Side-chain substitutions in a minibinder designed against DarP

The starting design is a 65-residue minibinder that rests its first and third helices against a mostly helical, arginine-rich face of DarP, the dual-action ribosomal maturation protein of Pseudomonadota. All structures and effects on binding described here are computed, and are plausible estimates rather than measurements.

Target sequence: MPWDEETQEFIYAERPNKTLIKRELEGLQALIKRIIALPQVHFDEVPMSDDMREQFVLARRIERGALNRHIRYMSGRIHEEDMDAMVAVMDRQGLPQKAAVERLHRVEGWRDKLIAGDNALLTELVNTLPGCDVQYLRQMVRNANKEAKAKKSPKSARLLFKYLNELDEQQDKG

Starting binder sequence: QSAEELIAEAQDYFEAFKRVYRASGGAESAAMSDDEIQRMGRAQYMELIEGEDEAREIFEEFLRQ

From binder helix 1, Tyr13, Phe17 and Val20 gather around DarP's Leu58, and Tyr13 hydrogen-bonds to DarP's His70. From helix 3, Gln44, Glu47 and Leu48 lie against the target's Tyr73. The binder's Glu9 and Glu52 both form salt bridges with target Arg69. Each mutant is made from the best design so far, called the template, and is compared with it.

1. The mutant carrying S24L and E47H underperforms the template in silico. On helix 1, Leu24 leans against DarP's Glu54 and Val57, whereas serine only grazed Glu54. On helix 3, His47 keeps the contact with target Tyr73 but gives up a negative charge that may suit this basic surface. Binder Tyr13 also loses its packing against DarP's His70.

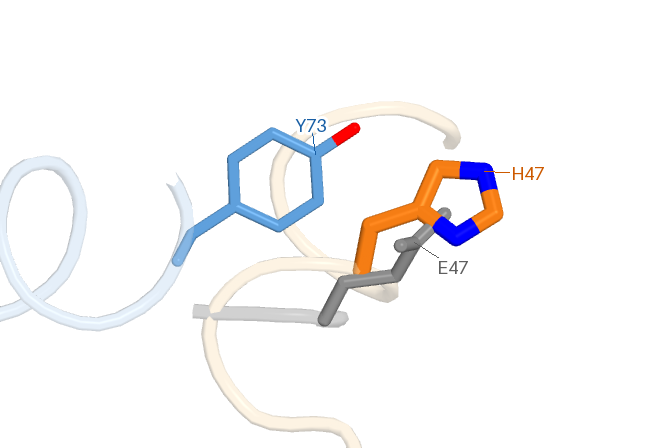
E47H beside DarP's Tyr73, with the old side chain in gray, the new one in orange and target residues in blue. These views use one predicted model apiece and draw its polar contacts as dashes; the discussion ignores those that don't recur across predictions.

2. Together, F17Q and E47D underperform by a wide margin in silico. No reliable binding arrangement emerges, so the new contacts are unknown. Glutamine is a polar replacement for a ring that covered DarP's Leu58, and aspartate keeps the charge but has less reach toward DarP's Tyr73. Either could be responsible.

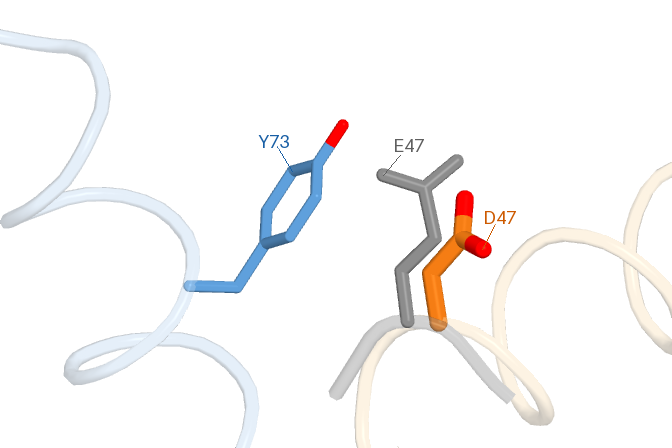
E47D shown with target Tyr73.

3. With Y45E and E52G, the mutant greatly underperforms in silico and cannot be placed on the target with confidence. Binder Tyr45 only brushed DarP's Arg69, whereas Glu52, in the loop after helix 3, paired with both Arg69 and Arg72. Glycine cannot form those salt bridges, although removing the tyrosine may also disturb the binder's fold.

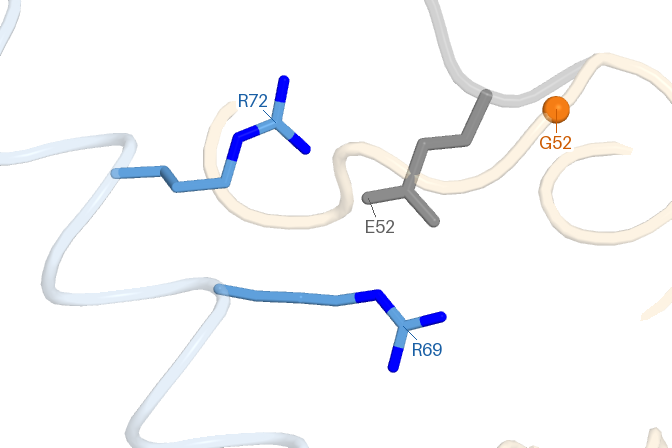
E52G overlaid on the template's pose, with target Arg69 and Arg72.

4. Combining F17Q with E52F also underperforms heavily in silico, leaving the binding mode uncertain. The binder gives up a hydrophobic ring beside DarP's Leu58 and a carboxylate beside its Arg69 and Arg72. Both changes plausibly mismatch the local chemistry, but their effects cannot be separated.

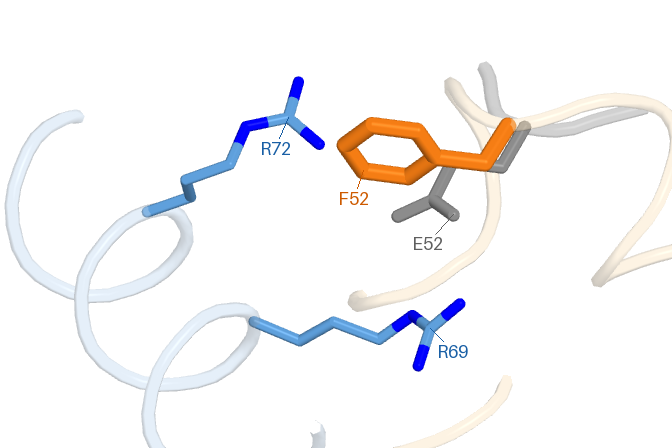
E52F near DarP's Arg69 and Arg72, superimposed on the template's pose.

5. Q44E and L48F, both on helix 3, yield a mutant that underperforms severely in silico. No dependable complex is predicted. Leu48 nestled among DarP's Arg69, His70 and Tyr73, where a rigid ring may not fit. Glutamate at position 44 also lacks the amide donor that may have served the hydrogen bond to target Gln55.

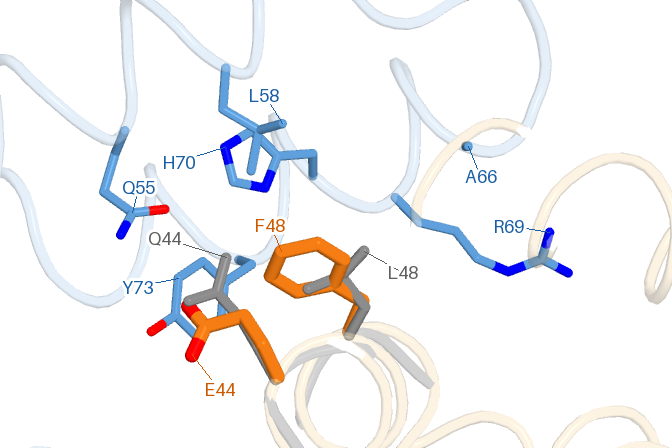
L48F and Q44E laid onto the template's pose, among target Gln55, Leu58, Ala66, Arg69, His70 and Tyr73.

6. The Q44R and E60L mutant underperforms in silico. Binder Arg44 still hydrogen-bonds to DarP's Gln55 but no longer rests on its Tyr73, while position 60, on helix 4, makes no lasting contact in either form. Binder Glu9 and Tyr13 lose their hydrogen bonds to the target's Ala66 backbone and His70, respectively, suggesting a small shift in seating.

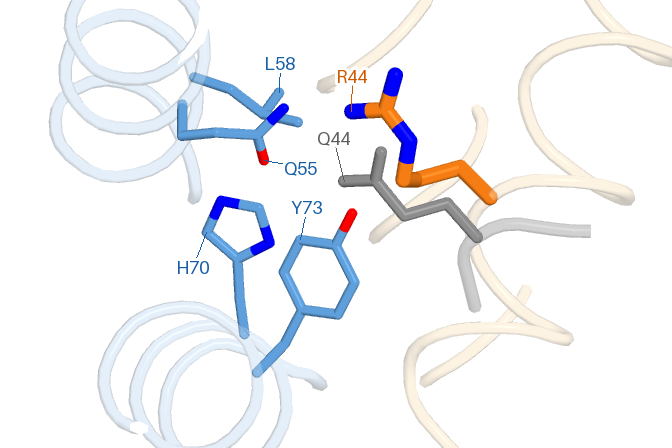
Q44R with DarP's Gln55, Leu58, His70 and Tyr73.

7. Introducing L6R and V20A on helix 1 gives a design that underperforms in silico. Arg6 puts positive charge near DarP's Arg69, which leucine scarcely reached, and binder Gln1 loses its hydrogen bond to that arginine. The smaller Ala20 still meets target Val57 and Leu58 but no longer Arg61. Repulsion and thinner packing may both contribute.

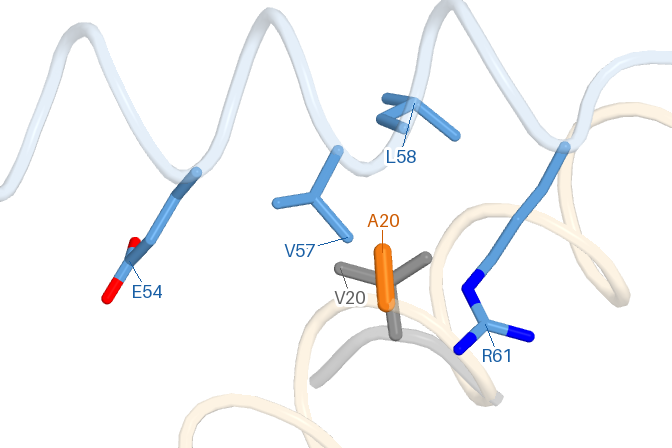
V20A opposite target Glu54, Val57, Leu58 and Arg61.

8. Paired with L6F, E47R underperforms the template in silico. Phe6 makes fuller contact with DarP's Arg69 than leucine did, and Arg47 stays against DarP's Tyr73, but binder Ile49 parts from Arg69 and the Glu9 hydrogen bond disappears. Reversing a negative charge near so many target arginines is a plausible cost.

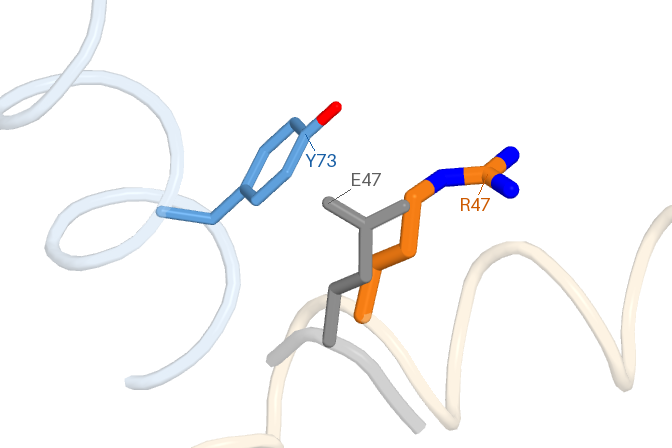
E47R next to DarP's Tyr73.

9. The F17R and E50L mutant underperforms by a large margin in silico. Arg17 still touches DarP's Leu58, but offers a charged side chain to a hydrophobic partner, and the hydrogen bonds from binder Glu9 and Tyr13 are lost. In the loop, Leu50 gives up only a glancing approach to target Lys162. Position 17 is the likelier cause, though it is not tested alone.

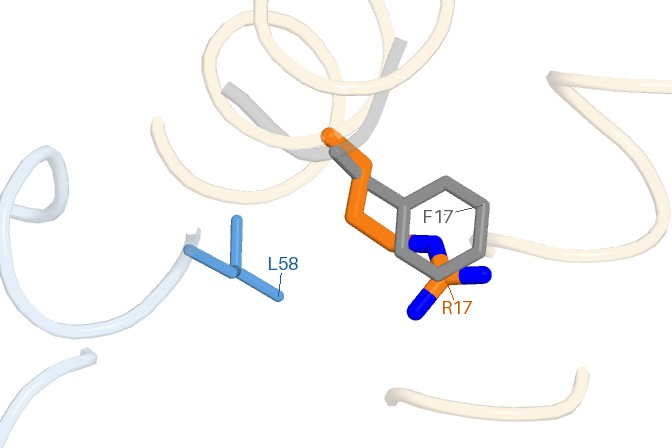
F17R alongside target Leu58.

10. With A23E and S24L, the mutant outperforms the template in silico. Where alanine made no lasting contact, Glu23 forms a salt bridge with DarP's Arg61, while Leu24 again covers its Glu54 and Val57. Helix 1 thus gains both charge pairing and nonpolar contact. Since S24L also appears in mutant 1, the differing outcomes point to a benefit from A23E, a cost from E47H, or both. A23E and S24L are carried forward in the new template.

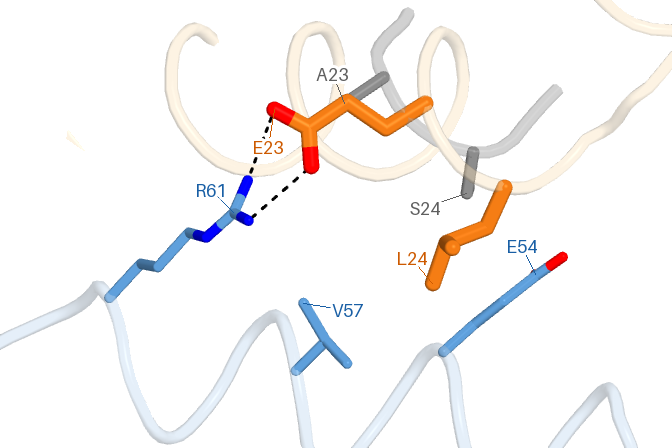
S24L and A23E facing DarP's Glu54, Val57 and Arg61.

11. E47H combined with I49L underperforms the new template in silico. The binder's His47 and Leu49 preserve their predecessors' contacts with DarP's Tyr73 and Arg69, respectively. Helix 1 gains some packing, but its Glu9 and Tyr13 lose their hydrogen bonds, which the added contacts apparently do not replace.

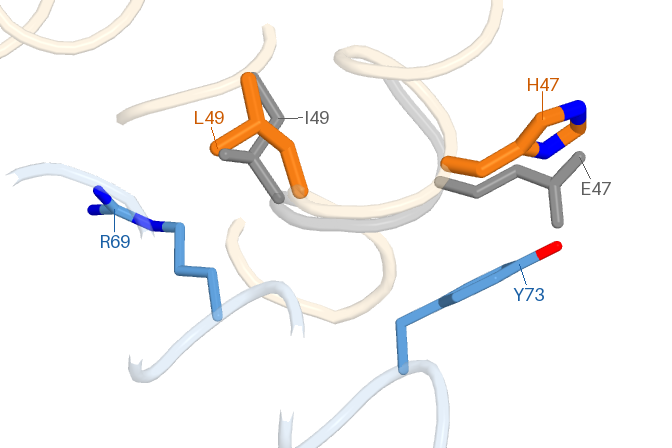
E47H and I49L with target Tyr73 and Arg69.

12. The pairing of M32K with E47H likewise underperforms in silico. Binder loop position 32 has no persistent target contact before or after, and His47 remains on DarP's Tyr73, while binder Glu9 and Gln44 lose hydrogen bonds. Histidine at 47 has now accompanied a setback with several different partners, which suggests that glutamate suits the position better.

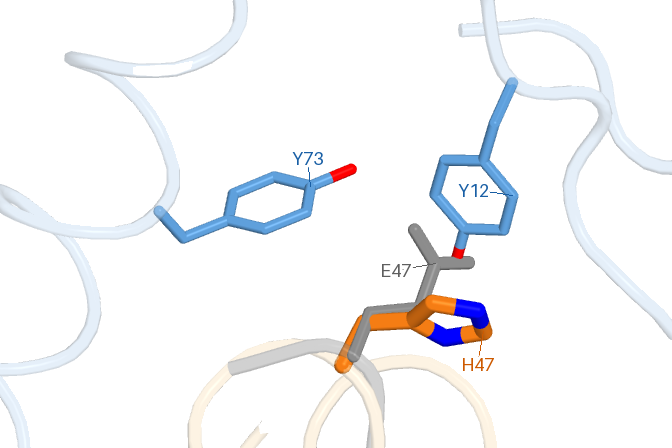
E47H with DarP's Tyr12 and Tyr73, the template binder being overlaid on the mutant's pose.

13. A16W and R19E produce a mutant that underperforms drastically in silico. Its placement is unresolved. Binder Ala16 sat just short of DarP's Leu58, Arg61 and Ile62, probably leaving too little room for tryptophan. Glu19 would be expected to relieve repulsion from target Arg61, but any such benefit is hidden here.

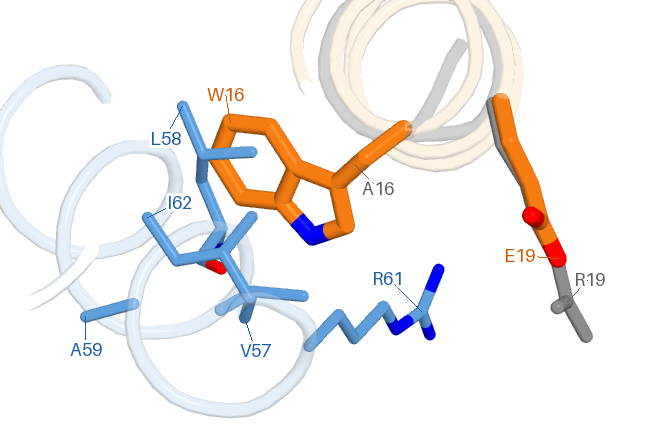
A16W and R19E on the template's pose, opposite target Val57, Leu58, Ala59, Arg61 and Ile62.

14. Carrying L24K and E47V, the mutant underperforms in silico. Lys24 trades the leucine's packing against DarP's Glu54 and Val57 for a salt bridge to Glu54. Val47 retains contact with target Tyr73 but carries no charge. Binder Tyr13 and Gln44 lose their hydrogen bonds, so the new ion pair comes at an apparent cost elsewhere.

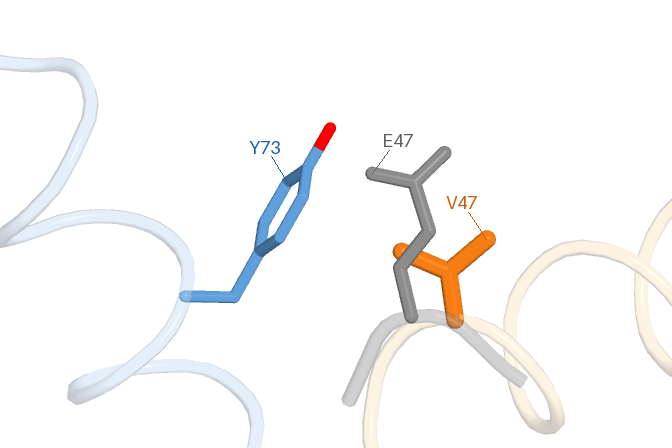
E47V adjacent to target Tyr73.

15. Substituting E23D and E52P together makes the design underperform sharply in silico. Asp23 maintains the salt bridge to DarP's Arg61, whereas Pro52 abandons those to its Arg69 and Arg72, and binder Ile49 also leaves Arg69. Position 52 is the probable cause, consistent with the glycine and phenylalanine mutants, which also lack its carboxylate.

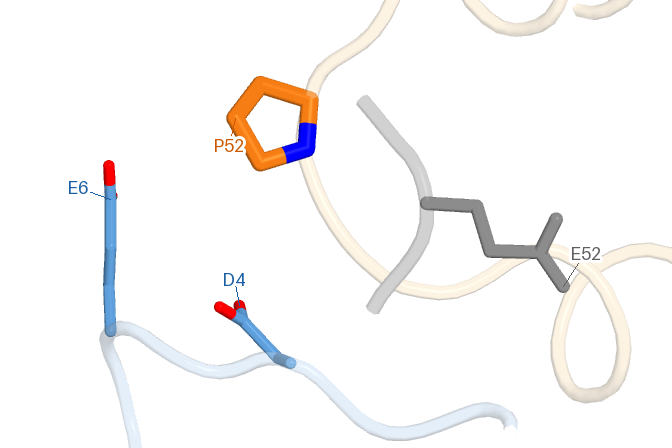
E52P with DarP's Asp4 and Glu6, the template binder being laid onto the mutant's pose.

16. The E9F and Y13W mutant strongly underperforms in silico, with no trustworthy docked structure. Phenylalanine can reproduce neither the Glu9 salt bridge to DarP's Arg69 nor its hydrogen bond to the Ala66 backbone. Tryptophan lacks the tyrosine hydroxyl available to target His70, and may crowd the neighbouring Leu58 and Ile62.

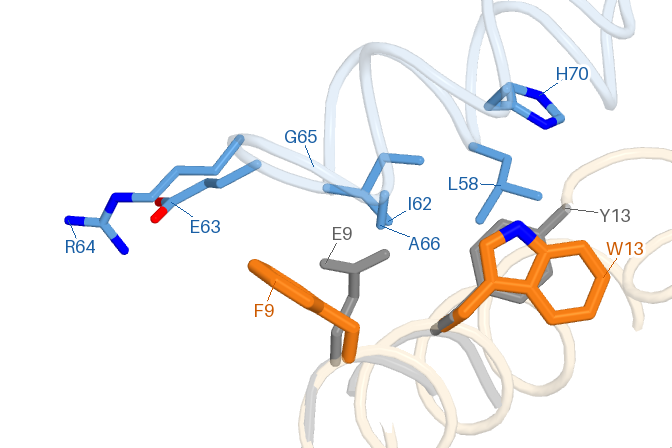
E9F and Y13W superimposed on the template's pose, along target Leu58, Ile62, Glu63, Arg64, Gly65, Ala66 and His70.

17. R19Q together with M46L outperforms the template in silico. Binder Arg19 held a positive charge close to DarP's Arg61, whereas neutral Gln19 only skims that residue. Position 46, on helix 3, has no sustained target contact as methionine or leucine. Relief of repulsion is the simplest reading, although Leu46 may help within the binder. Both substitutions pass into the template.

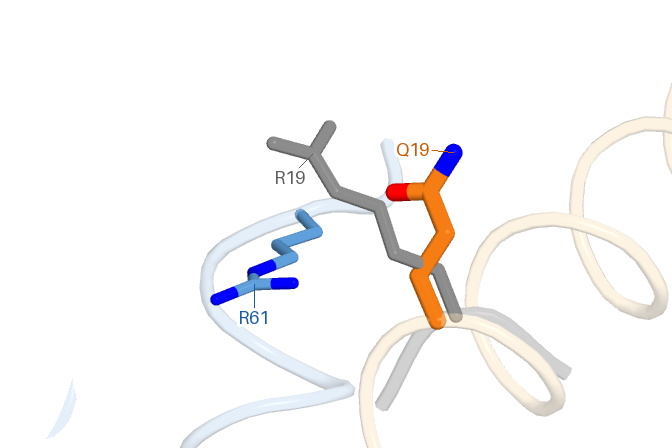
R19Q near DarP's Arg61.

18. With Q1W and E23Y, the mutant underperforms substantially in silico. At the binder's N-terminus, Trp1 loses the hydrogen bond to DarP's Arg69, and on helix 1 Tyr23 loses the salt bridge to its Arg61. Each ring only grazes its arginine, apparently a poor exchange for a polar interaction.

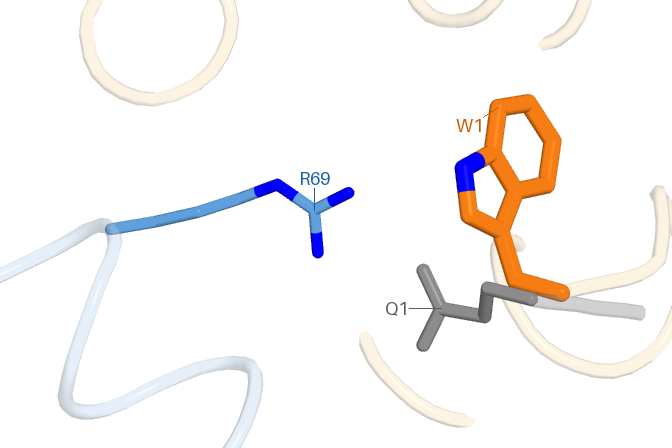
Q1W beside target Arg69.

The best design overall is mutant 17, which carries R19Q, A23E, S24L and M46L and far outperforms the starting design in silico. Its interface is predicted with confidence and includes a salt bridge from binder Glu47 to DarP's Arg77.

Final binder sequence: QSAEELIAEAQDYFEAFKQVYRELGGAESAAMSDDEIQRMGRAQYLELIEGEDEAREIFEEFLRQ

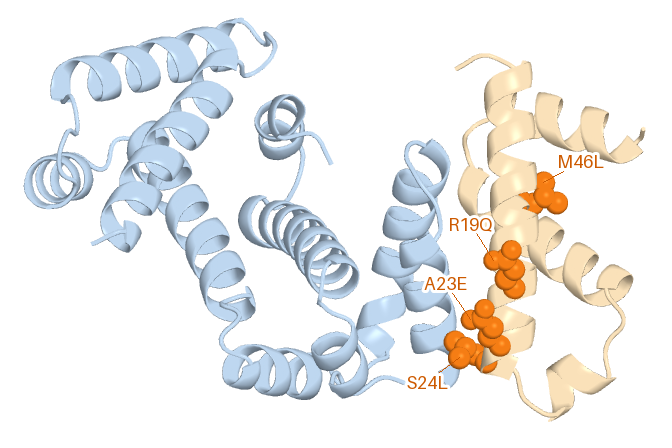
The final complex, with DarP in pale blue, the binder in pale orange and side chains that differ from the start as orange spheres.

Because the substitutions come in pairs, preferences at individual positions remain inferences. The predictions favor a binder that meets DarP's arginines with carboxylates: Glu9 for Arg69, Glu23 for Arg61, Glu47 for Arg77, and Glu52 for Arg69 and Arg72. Between these, they favor well-fitted nonpolar side chains, with binder Phe17, Val20 and Leu24 toward the target's Val57 and Leu58, and binder Leu48 and Ile49 by its Arg69. The binder's Gln1, Tyr13 and Gln44 add hydrogen bonds to target Arg69, His70 and Gln55, respectively, and neutral glutamine is preferred to arginine at position 19. On this computed evidence, a binder should avoid positive charge facing the arginines, polar replacements for Phe17, bulkier side chains at positions 13, 16 and 48, and the loss of the interface glutamates.